The target is interleukin-36 alpha: MNKEKELRAASPSLRHVQDLSSRVWILQNNILTAVPRKEQTVPVTITLLPCQYLDTLETNRGDPTYMGVQRPMSCLFCTKDGEQPVLQLGEGNIMEMYNKKEPVKASLFYHKKSGTTSTFESAAFPGWFIAVCSKGSCPLILTQELGEIFITDFEMIVVH

The starting binder is a nanobody, numbered sequentially along its chain: QLQLVESGGGLVQPGGSLRLSCEASGFTESLLAMGWYRQAPGKQRELVAFILYLGTANYADSVKGRFTISRDNAKNTVYLQMNSLRPEDTAIYYCAKLKIVDFDNLIVRADYWGKGTPVTVSS

Predicted structure:
């Protein structure tokens, strides 16, 4: 057997994501949305891969991580709409970003664990976090407003 | 069996308006980035506008402020509202499904094209 550590492609980690009020992330009409869990709710499978190239990144903010959707295969990324950072979904495979010789900051999130929950801070727009509304159903967004109007703390559930 | 079907083209006077539509069918994959290209006689096809999954739009400088791209994800339809039309906007307009090839700089490439809808702006 060859030296497989450097030759093995990493496989994405697979997760279902929810907040502490059991609202789960789903893909609804190609929009990532947090909804109250019900019996028929089908959580979206989120893919995660750590970035391999850390020199230009601020790893004290968390583990730089590419995030995507398994079906349909897509990547989460951040861009500006005017002056506002916004979360977007783009066609693509996070494995391709993982294999690049440099970070794709638009698609990187600092994954920071705290007890049983995680936060996801945009690497392209530091201070902006993946968030959901505090009530009802809403699309996922980016926010600077931590812990008051929006929920930024999520539970990651392993998908086997 | 993938199809992009454009409609709404036609003849219009300078200063007029047209709304183009592009209906997508036969896709089993996500339609996350969509856009419009145009090709005038004797010119290369050029990107006019594109729209991302959650509605962020990008425009060529030549059409900013005059054209508006939008989408209805429930109908798999993309629209191009063209206002204040000029003779230089005369072209065949093509709907396209796009792939993002540079996420940091938001550079796109067309994967699939429609057949196009002609737009003529003349007196």
């Amino acid at each position: 057997m060859n030296k497989e550590k450097e030759l093995r492609a990493a496989s994405p980690s697979l997760r279902h994501v929810q907040d502490l009020s059991s609202r789960v992330w789903i893909l609804q009409n190609n929009i990532l949305t947090a909804v109250p869990r019900k019996e028929q709710t089908v959580p979206v499978t989120i893919t995660l891969l750590p970035c391999q190239y850390l020199d230009t990144l601020e790893t004290n903010r968390g583990d730089p991580t590419y995030m995507g959707v398994q079906r349909p295969m897509s990547c989460l990324f951040c861009t500006k709409d005017g002056e506002q950072p916004v979360l977007q979904l783009g066609e693509g495979n996070i494995m391709e970003m993982y294999n690049k010789k440099e970070p794709v900051k638009a698609s990187l999130f600092y994954h920071k664990k705290s007890g049983t929950t995680s936060t996801f801070e945009s690497a392209a727009f530091p201070g902006w976090f993946i968030a959901v509304c505090s009530k009802g159903s809403c699309p996922l967004i980016l926010t600077q407003e931590l812990g008051e109007i929006f929920i930024t703390d999520f539970e990651m559930i392993v998908v086997h | 069996q993938l199809q992009l079907v454009e409609s709404g083209g036609g003849l219009v006077q300078p200063g007029g308006s047209l709304r183009l539509s592009c209906e997508a069918s036969g896709f089993t994959e996500s339609l996350l980035a969509m856009g419009w290209y145009r090709q005038a006689p004797g010119k290369q096809r050029e990107l006019v506008a594109f729209i991302l999954y959650l509605g962020t739009a990008n425009y060529a400088d030549s059409v900013k402020g005059r054209f508006t791209i939008s989408r209805d994800n429930a109908k798999n339809t993309v629209y191009l509202q063209m206002n204040s039309l000029r003779p230089e906007d005369t072209a065949i307009y093509y709907c396209a499904k796009l792939k993002i090839v540079d996420f940091d700089n938001l550079i796109v490439r067309a994967d699939y094209w429609g057949k196009g809808t002609p737009v003529t702006v003349s007196s």

All structures and shifts in binding described here are computed predictions, not measurements.

## Step 1: I100L

In the binder's CDR3 loop, I100 rests against the target's F77. Does I100L send binding up, down, or leave it flat?

Prediction: Down. The variant cannot be placed reliably on the target. Leucine is the same size as isoleucine but branches differently, so shape may matter in this setting. The starting design remains the baseline.

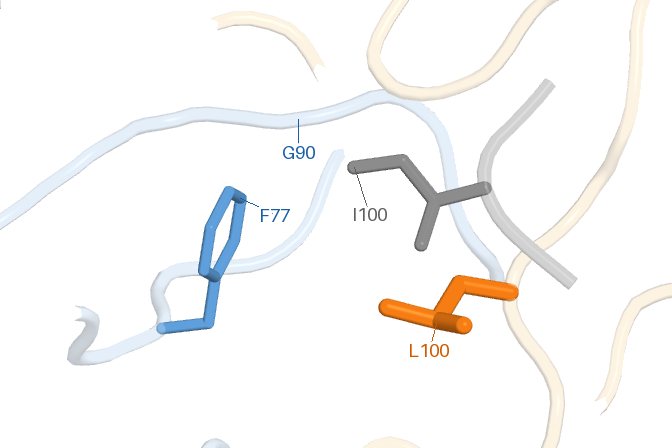
I100L is shown with the old side chain in gray, the new one in orange, and target residues F77 and G90 in blue. Here and below, any dashes link polar atoms that lie close in one sampled model; only those that persist from model to model count as bonds in the text.

## Step 2: F103Y

F103, also in CDR3, lies against the target's F77 and M97. Is F103Y expected to increase affinity?

Prediction: No; a decrease is expected. No dependable pose emerges. Tyrosine adds a hydroxyl, which may be costly to bury among these nonpolar side chains. F103 stays.

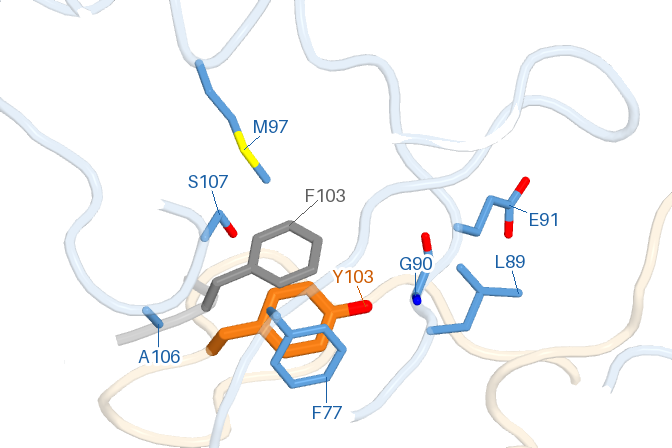
F103Y is overlaid on the baseline pose, near target F77, G90 and M97.

## Step 3: A33V

A33, in CDR1, has no consistent contact with the target. How is binding affected by A33V?

Prediction: Positively, and by a large margin. Valine makes no lasting contact either, so the contacts do not explain the gain. Its extra bulk may improve packing within the nanobody and steady the binding loops. A33V joins the baseline.

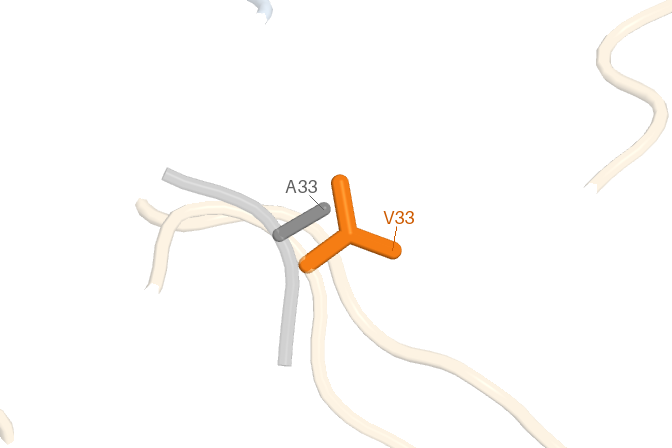
A33V is shown with no target residue close enough to draw.

## Step 4: Y53H/I100L

Y53 in CDR2 touches the target's N29, N30 and I31 and hydrogen-bonds to the N29 backbone, while the binder's I100 meets target F77. Up, down, or flat: where does Y53H/I100L take binding?

Prediction: Up. H53 keeps the backbone bond and the N30 contact, and L100 still meets F77. Elsewhere, binder K99 now touches target E91, and binder F103 reaches target C75.

The smaller histidine may fit more easily while supplying the same hydrogen bond. However, Y53H is not tested alone, and the setback for I100L in step 1 comes without V33, so neither change can take sole credit. Both enter the baseline.

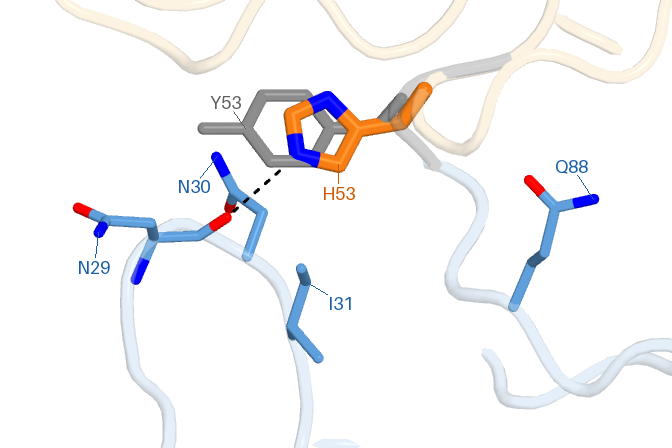
Y53H appears beside target N29, N30, I31 and Q88.

## Step 5: L32F/K97Y

L32 in CDR1 nestles against the target's N30, L89, G90 and E91, and K97 in CDR3 forms a salt bridge with that same E91. Should L32F/K97Y be expected to raise affinity?

Prediction: No; a large decrease is expected. F32 trades target N30 for S74, Y97 offers E91 a hydrogen bond, and binder F103 loses touch with target G90. Giving up the charge pair is a plausible cost, though the bulkier F32 may contribute. Neither change is kept.

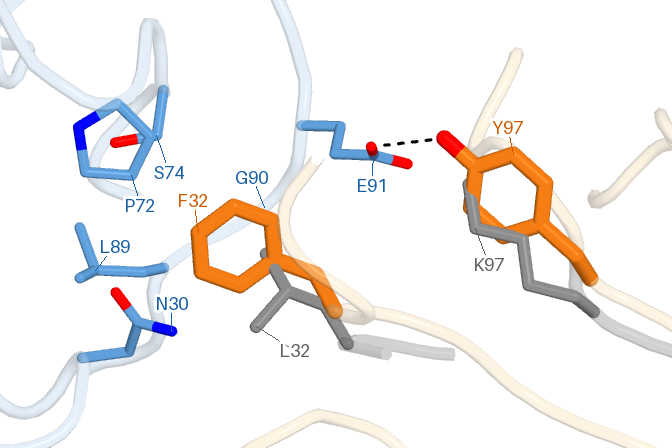
L32F/K97Y is shown with target N30, S74, L89, G90 and E91.

## Step 6: L54Y/L100W

L54 in CDR2 leans on the target's I31 and Q88, and L100 in CDR3 on its F77. How does binding respond to L54Y/L100W?

Prediction: Very negatively. The modelled binder finds no convincing position. Large aromatic rings may crowd sites that accommodate leucine, although the two effects cannot be separated. Both leucines stay.

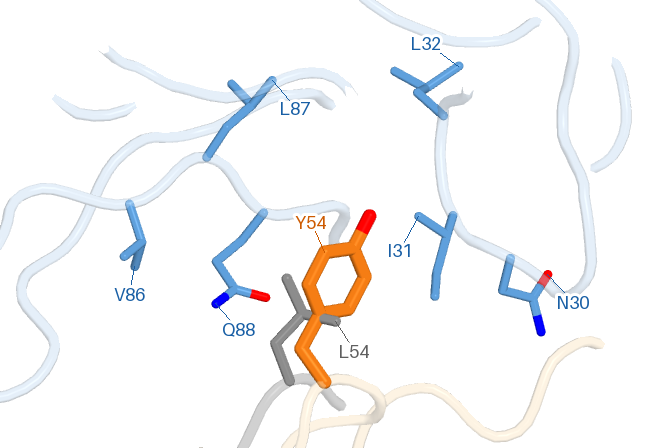
L54Y is drawn near target residues including I31, V86 and Q88.

## Step 7: K97N

The binder's K97 pairs its positive charge with the target's E91. Does binding go up, go down, or stay flat with K97N?

Prediction: Down, sharply. The shorter, neutral asparagine holds no steady contact with the target. Binder E29 also ends up away from the like-charged E91, but any relief is evidently too little. As a single change, this points to the salt bridge as an important anchor. The baseline keeps K97.

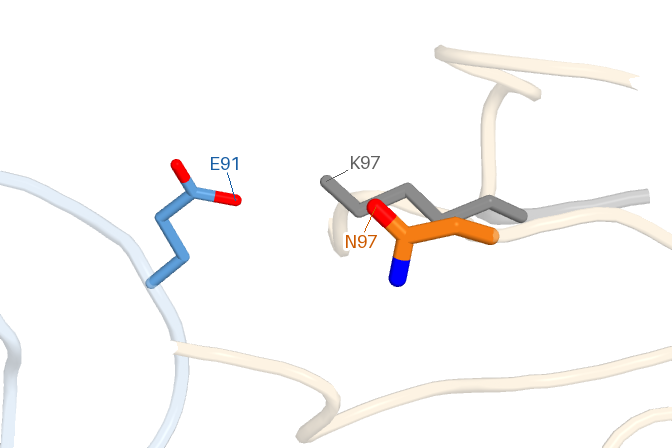
K97N is shown with target E91.

## Step 8: H53L/T56L

In CDR2, H53 bonds to the target's N29 backbone and touches its N30, while T56 touches target D81 and hydrogen-bonds to target Q88. Is higher affinity expected from H53L/T56L?

Prediction: No; a steep drop is expected. L53 still touches N30, and L56 lies against target T79 and D81, but both hydrogen bonds vanish, as does the contact between binder K99 and target E91. Leucine side chains cannot hydrogen-bond, so they probably suit these polar partners poorly. The pair is discarded.

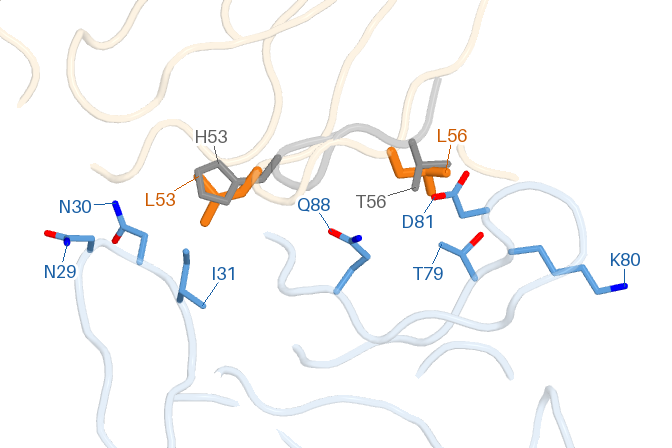
H53L/T56L appears with target N29, N30, T79, D81 and Q88.

## Step 9: L100G

The binder's L100 sits against the ring of target F77. What does L100G do to binding?

Prediction: It weakens it greatly. No trustworthy pose is found. Glycine removes the side chain and loosens the backbone, and either effect could unsettle CDR3. L100 is retained.

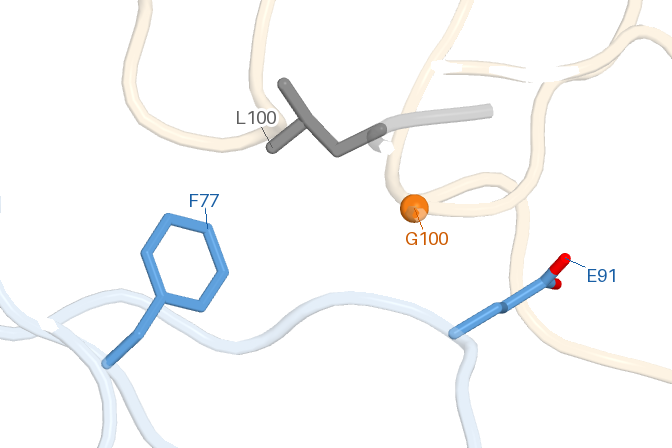
L100G is shown near target F77 and E91.

## Step 10: L98E

L98 in CDR3 only grazes the target's E91. Up, down, or flat: how does L98E move binding?

Prediction: Down. E98 likewise just brushes E91. Binder L32 gains a backbone hydrogen bond to E91, and the binder's acidic E29 and D111 no longer sit near it, but binder K99 loses its contact there. That loss, or the new negative charge beside a glutamate, may outweigh the benefits. The baseline is unchanged.

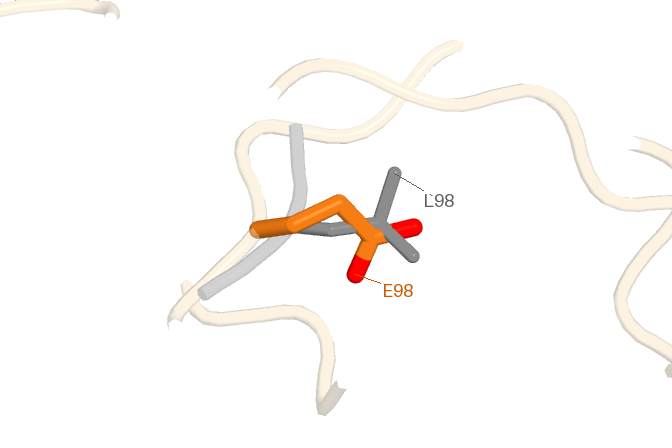
L98E is shown with no target residue within drawing range.

## Step 11: L52Q

L52 in CDR2 presses against the target's F77 and Q88. Is L52Q expected to strengthen binding?

Prediction: No; a large decrease is expected. The variant's placement is uncertain, leaving no contacts to interpret. A polar amide is probably a poor substitute for leucine against the F77 ring. L52 stays.

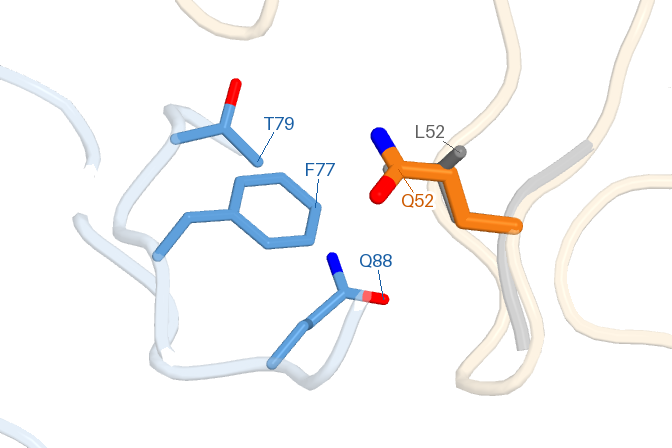
L52Q is overlaid on the baseline pose beside target F77, T79 and Q88.

## Step 12: L98Y

The binder's L98 makes only glancing contact with target E91. How is binding affected by L98Y?

Prediction: Negatively, and strongly so. The complex has no well-defined arrangement, which so faint a contact does not explain. Since both glutamate and tyrosine fare worse, leucine may help support the shape of CDR3. It remains in the baseline.

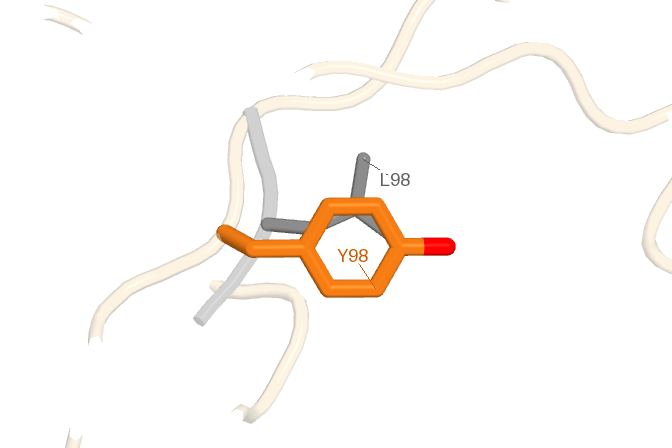
L98Y is overlaid on the baseline pose, with no target residue near enough to show.

## Step 13: K97Y/D104F

In CDR3, K97 bridges to target E91, while D104 touches the target's V104 and hydrogen-bonds to the backbone of its K105 and A106. Is binding up, down, or flat after K97Y/D104F?

Prediction: Far down. No reliable pose results. Tyrosine lacks lysine's charge, and the phenylalanine ring cannot reproduce aspartate's hydrogen bonds. Replacing K97 is already very costly in step 7, so the share due to D104F is unknown. Both changes are dropped.

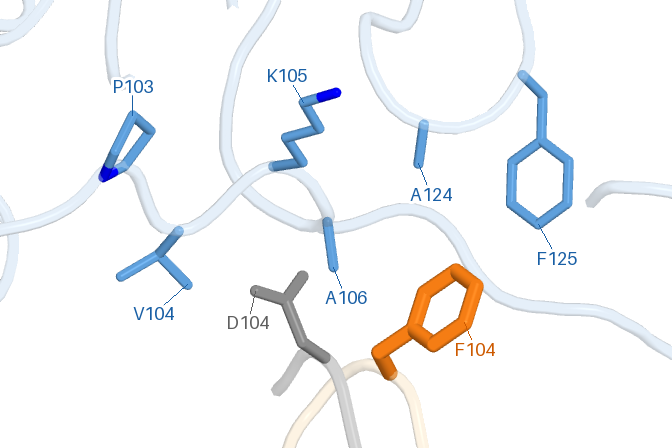
D104F is drawn with target P103, V104, K105 and A106.

## Step 14: L52N

The binder's L52 contacts target F77 and Q88. Would L52N be expected to improve affinity?

Prediction: No; a major loss is expected. Again the binder cannot be positioned with confidence. Asparagine is closer to leucine in shape than glutamine is, yet both do badly, suggesting that nonpolar character is what counts here. L52 is kept.

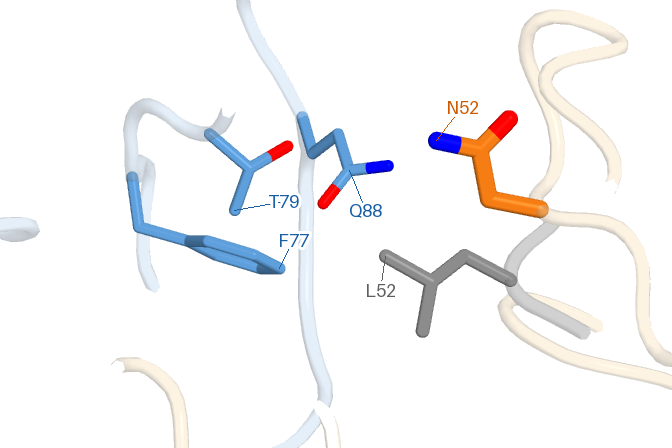
L52N appears beside target F77, T79 and Q88.

## Step 15: L54I/L106R

L54 in CDR2 rests on target I31 and Q88, whereas L106 in CDR3 just skims target F77 and T79. How does binding fare with L54I/L106R?

Prediction: Much worse. No credible bound arrangement appears. Isoleucine's branching could spoil the fit at I31, or arginine's charge could be unwelcome near F77, and this pair cannot distinguish the two. The baseline stands.

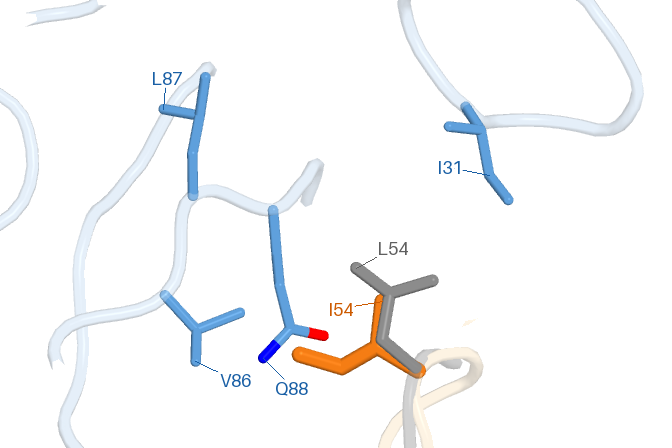
L54I is overlaid on the baseline pose with target I31, V86, L87 and Q88.

## Step 16: V108P

V108 in CDR3 has no persistent contact with the target. Up, down, or flat: what happens to binding with V108P?

Prediction: Up. Proline also makes no steady contact, but binder K99 gains a salt bridge to target E96, and binder L32 a backbone hydrogen bond to target E91. The binder's E29 and D111 are no longer close to E91.

Proline restricts the backbone and may hold CDR3 in a more suitable shape. Step 10 shows the same shifts at L32, E29 and D111 with a worse outcome, so those alone seem insufficient. V108P is carried forward.

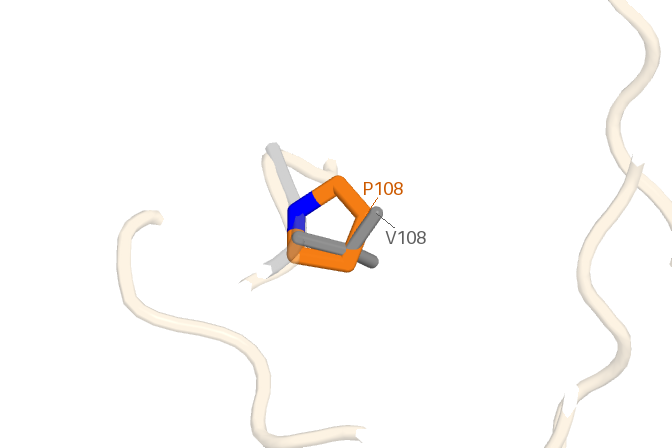
V108P is shown with no target residue close enough to include.

## What the target asks of a binder

The best design overall carries A33V/Y53H/I100L/V108P. It has a confidently modelled interface and is predicted to bind far better than the start.

Its sequence is: QLQLVESGGGLVQPGGSLRLSCEASGFTESLLVMGWYRQAPGKQRELVAFILHLGTANYADSVKGRFTISRDNAKNTVYLQMNSLRPEDTAIYYCAKLKLVDFDNLIPRADYWGKGTPVTVSS

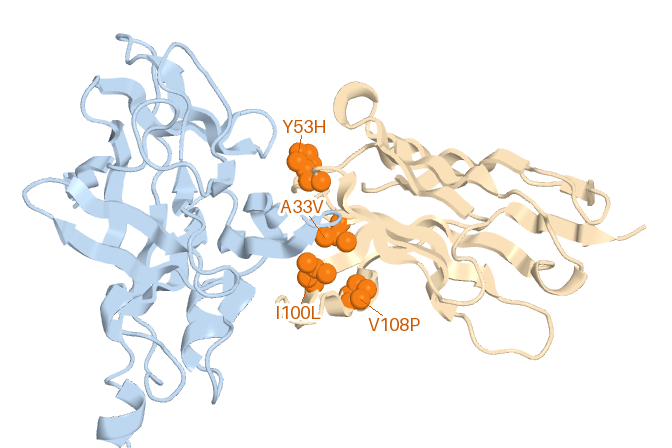
The whole final complex shows the target in pale blue and the binder in pale orange, with side chains that differ from the start as orange spheres.

The predictions favor nonpolar side chains around target F77, supplied by the binder's L52, L100 and F103, with L54 covering target I31. Polar replacements at binder positions 52 and 103 are disfavored, as are glycine at 100 and large rings at 54 and 100 together.

At the target's acidic E91 and E96, they favor positive charge from binder K97 and K99, with the clearest evidence for K97. They also favor keeping hydrogen-bonding side chains: binder H53 for the target's N29 backbone, T56 for its Q88, and D104 for its K105 and A106 backbone. Hydrophobic replacements there look best avoided, though they are tested only in pairs. In CDR1, S30 bonds to target N30, and L32 lies along target L89 to E91.

Finally, residues with little or no target contact matter too. The predictions favor valine at binder position 33, leucine over glutamate or tyrosine at 98, and proline at 108, probably because they shape the loops that present the contacting side chains.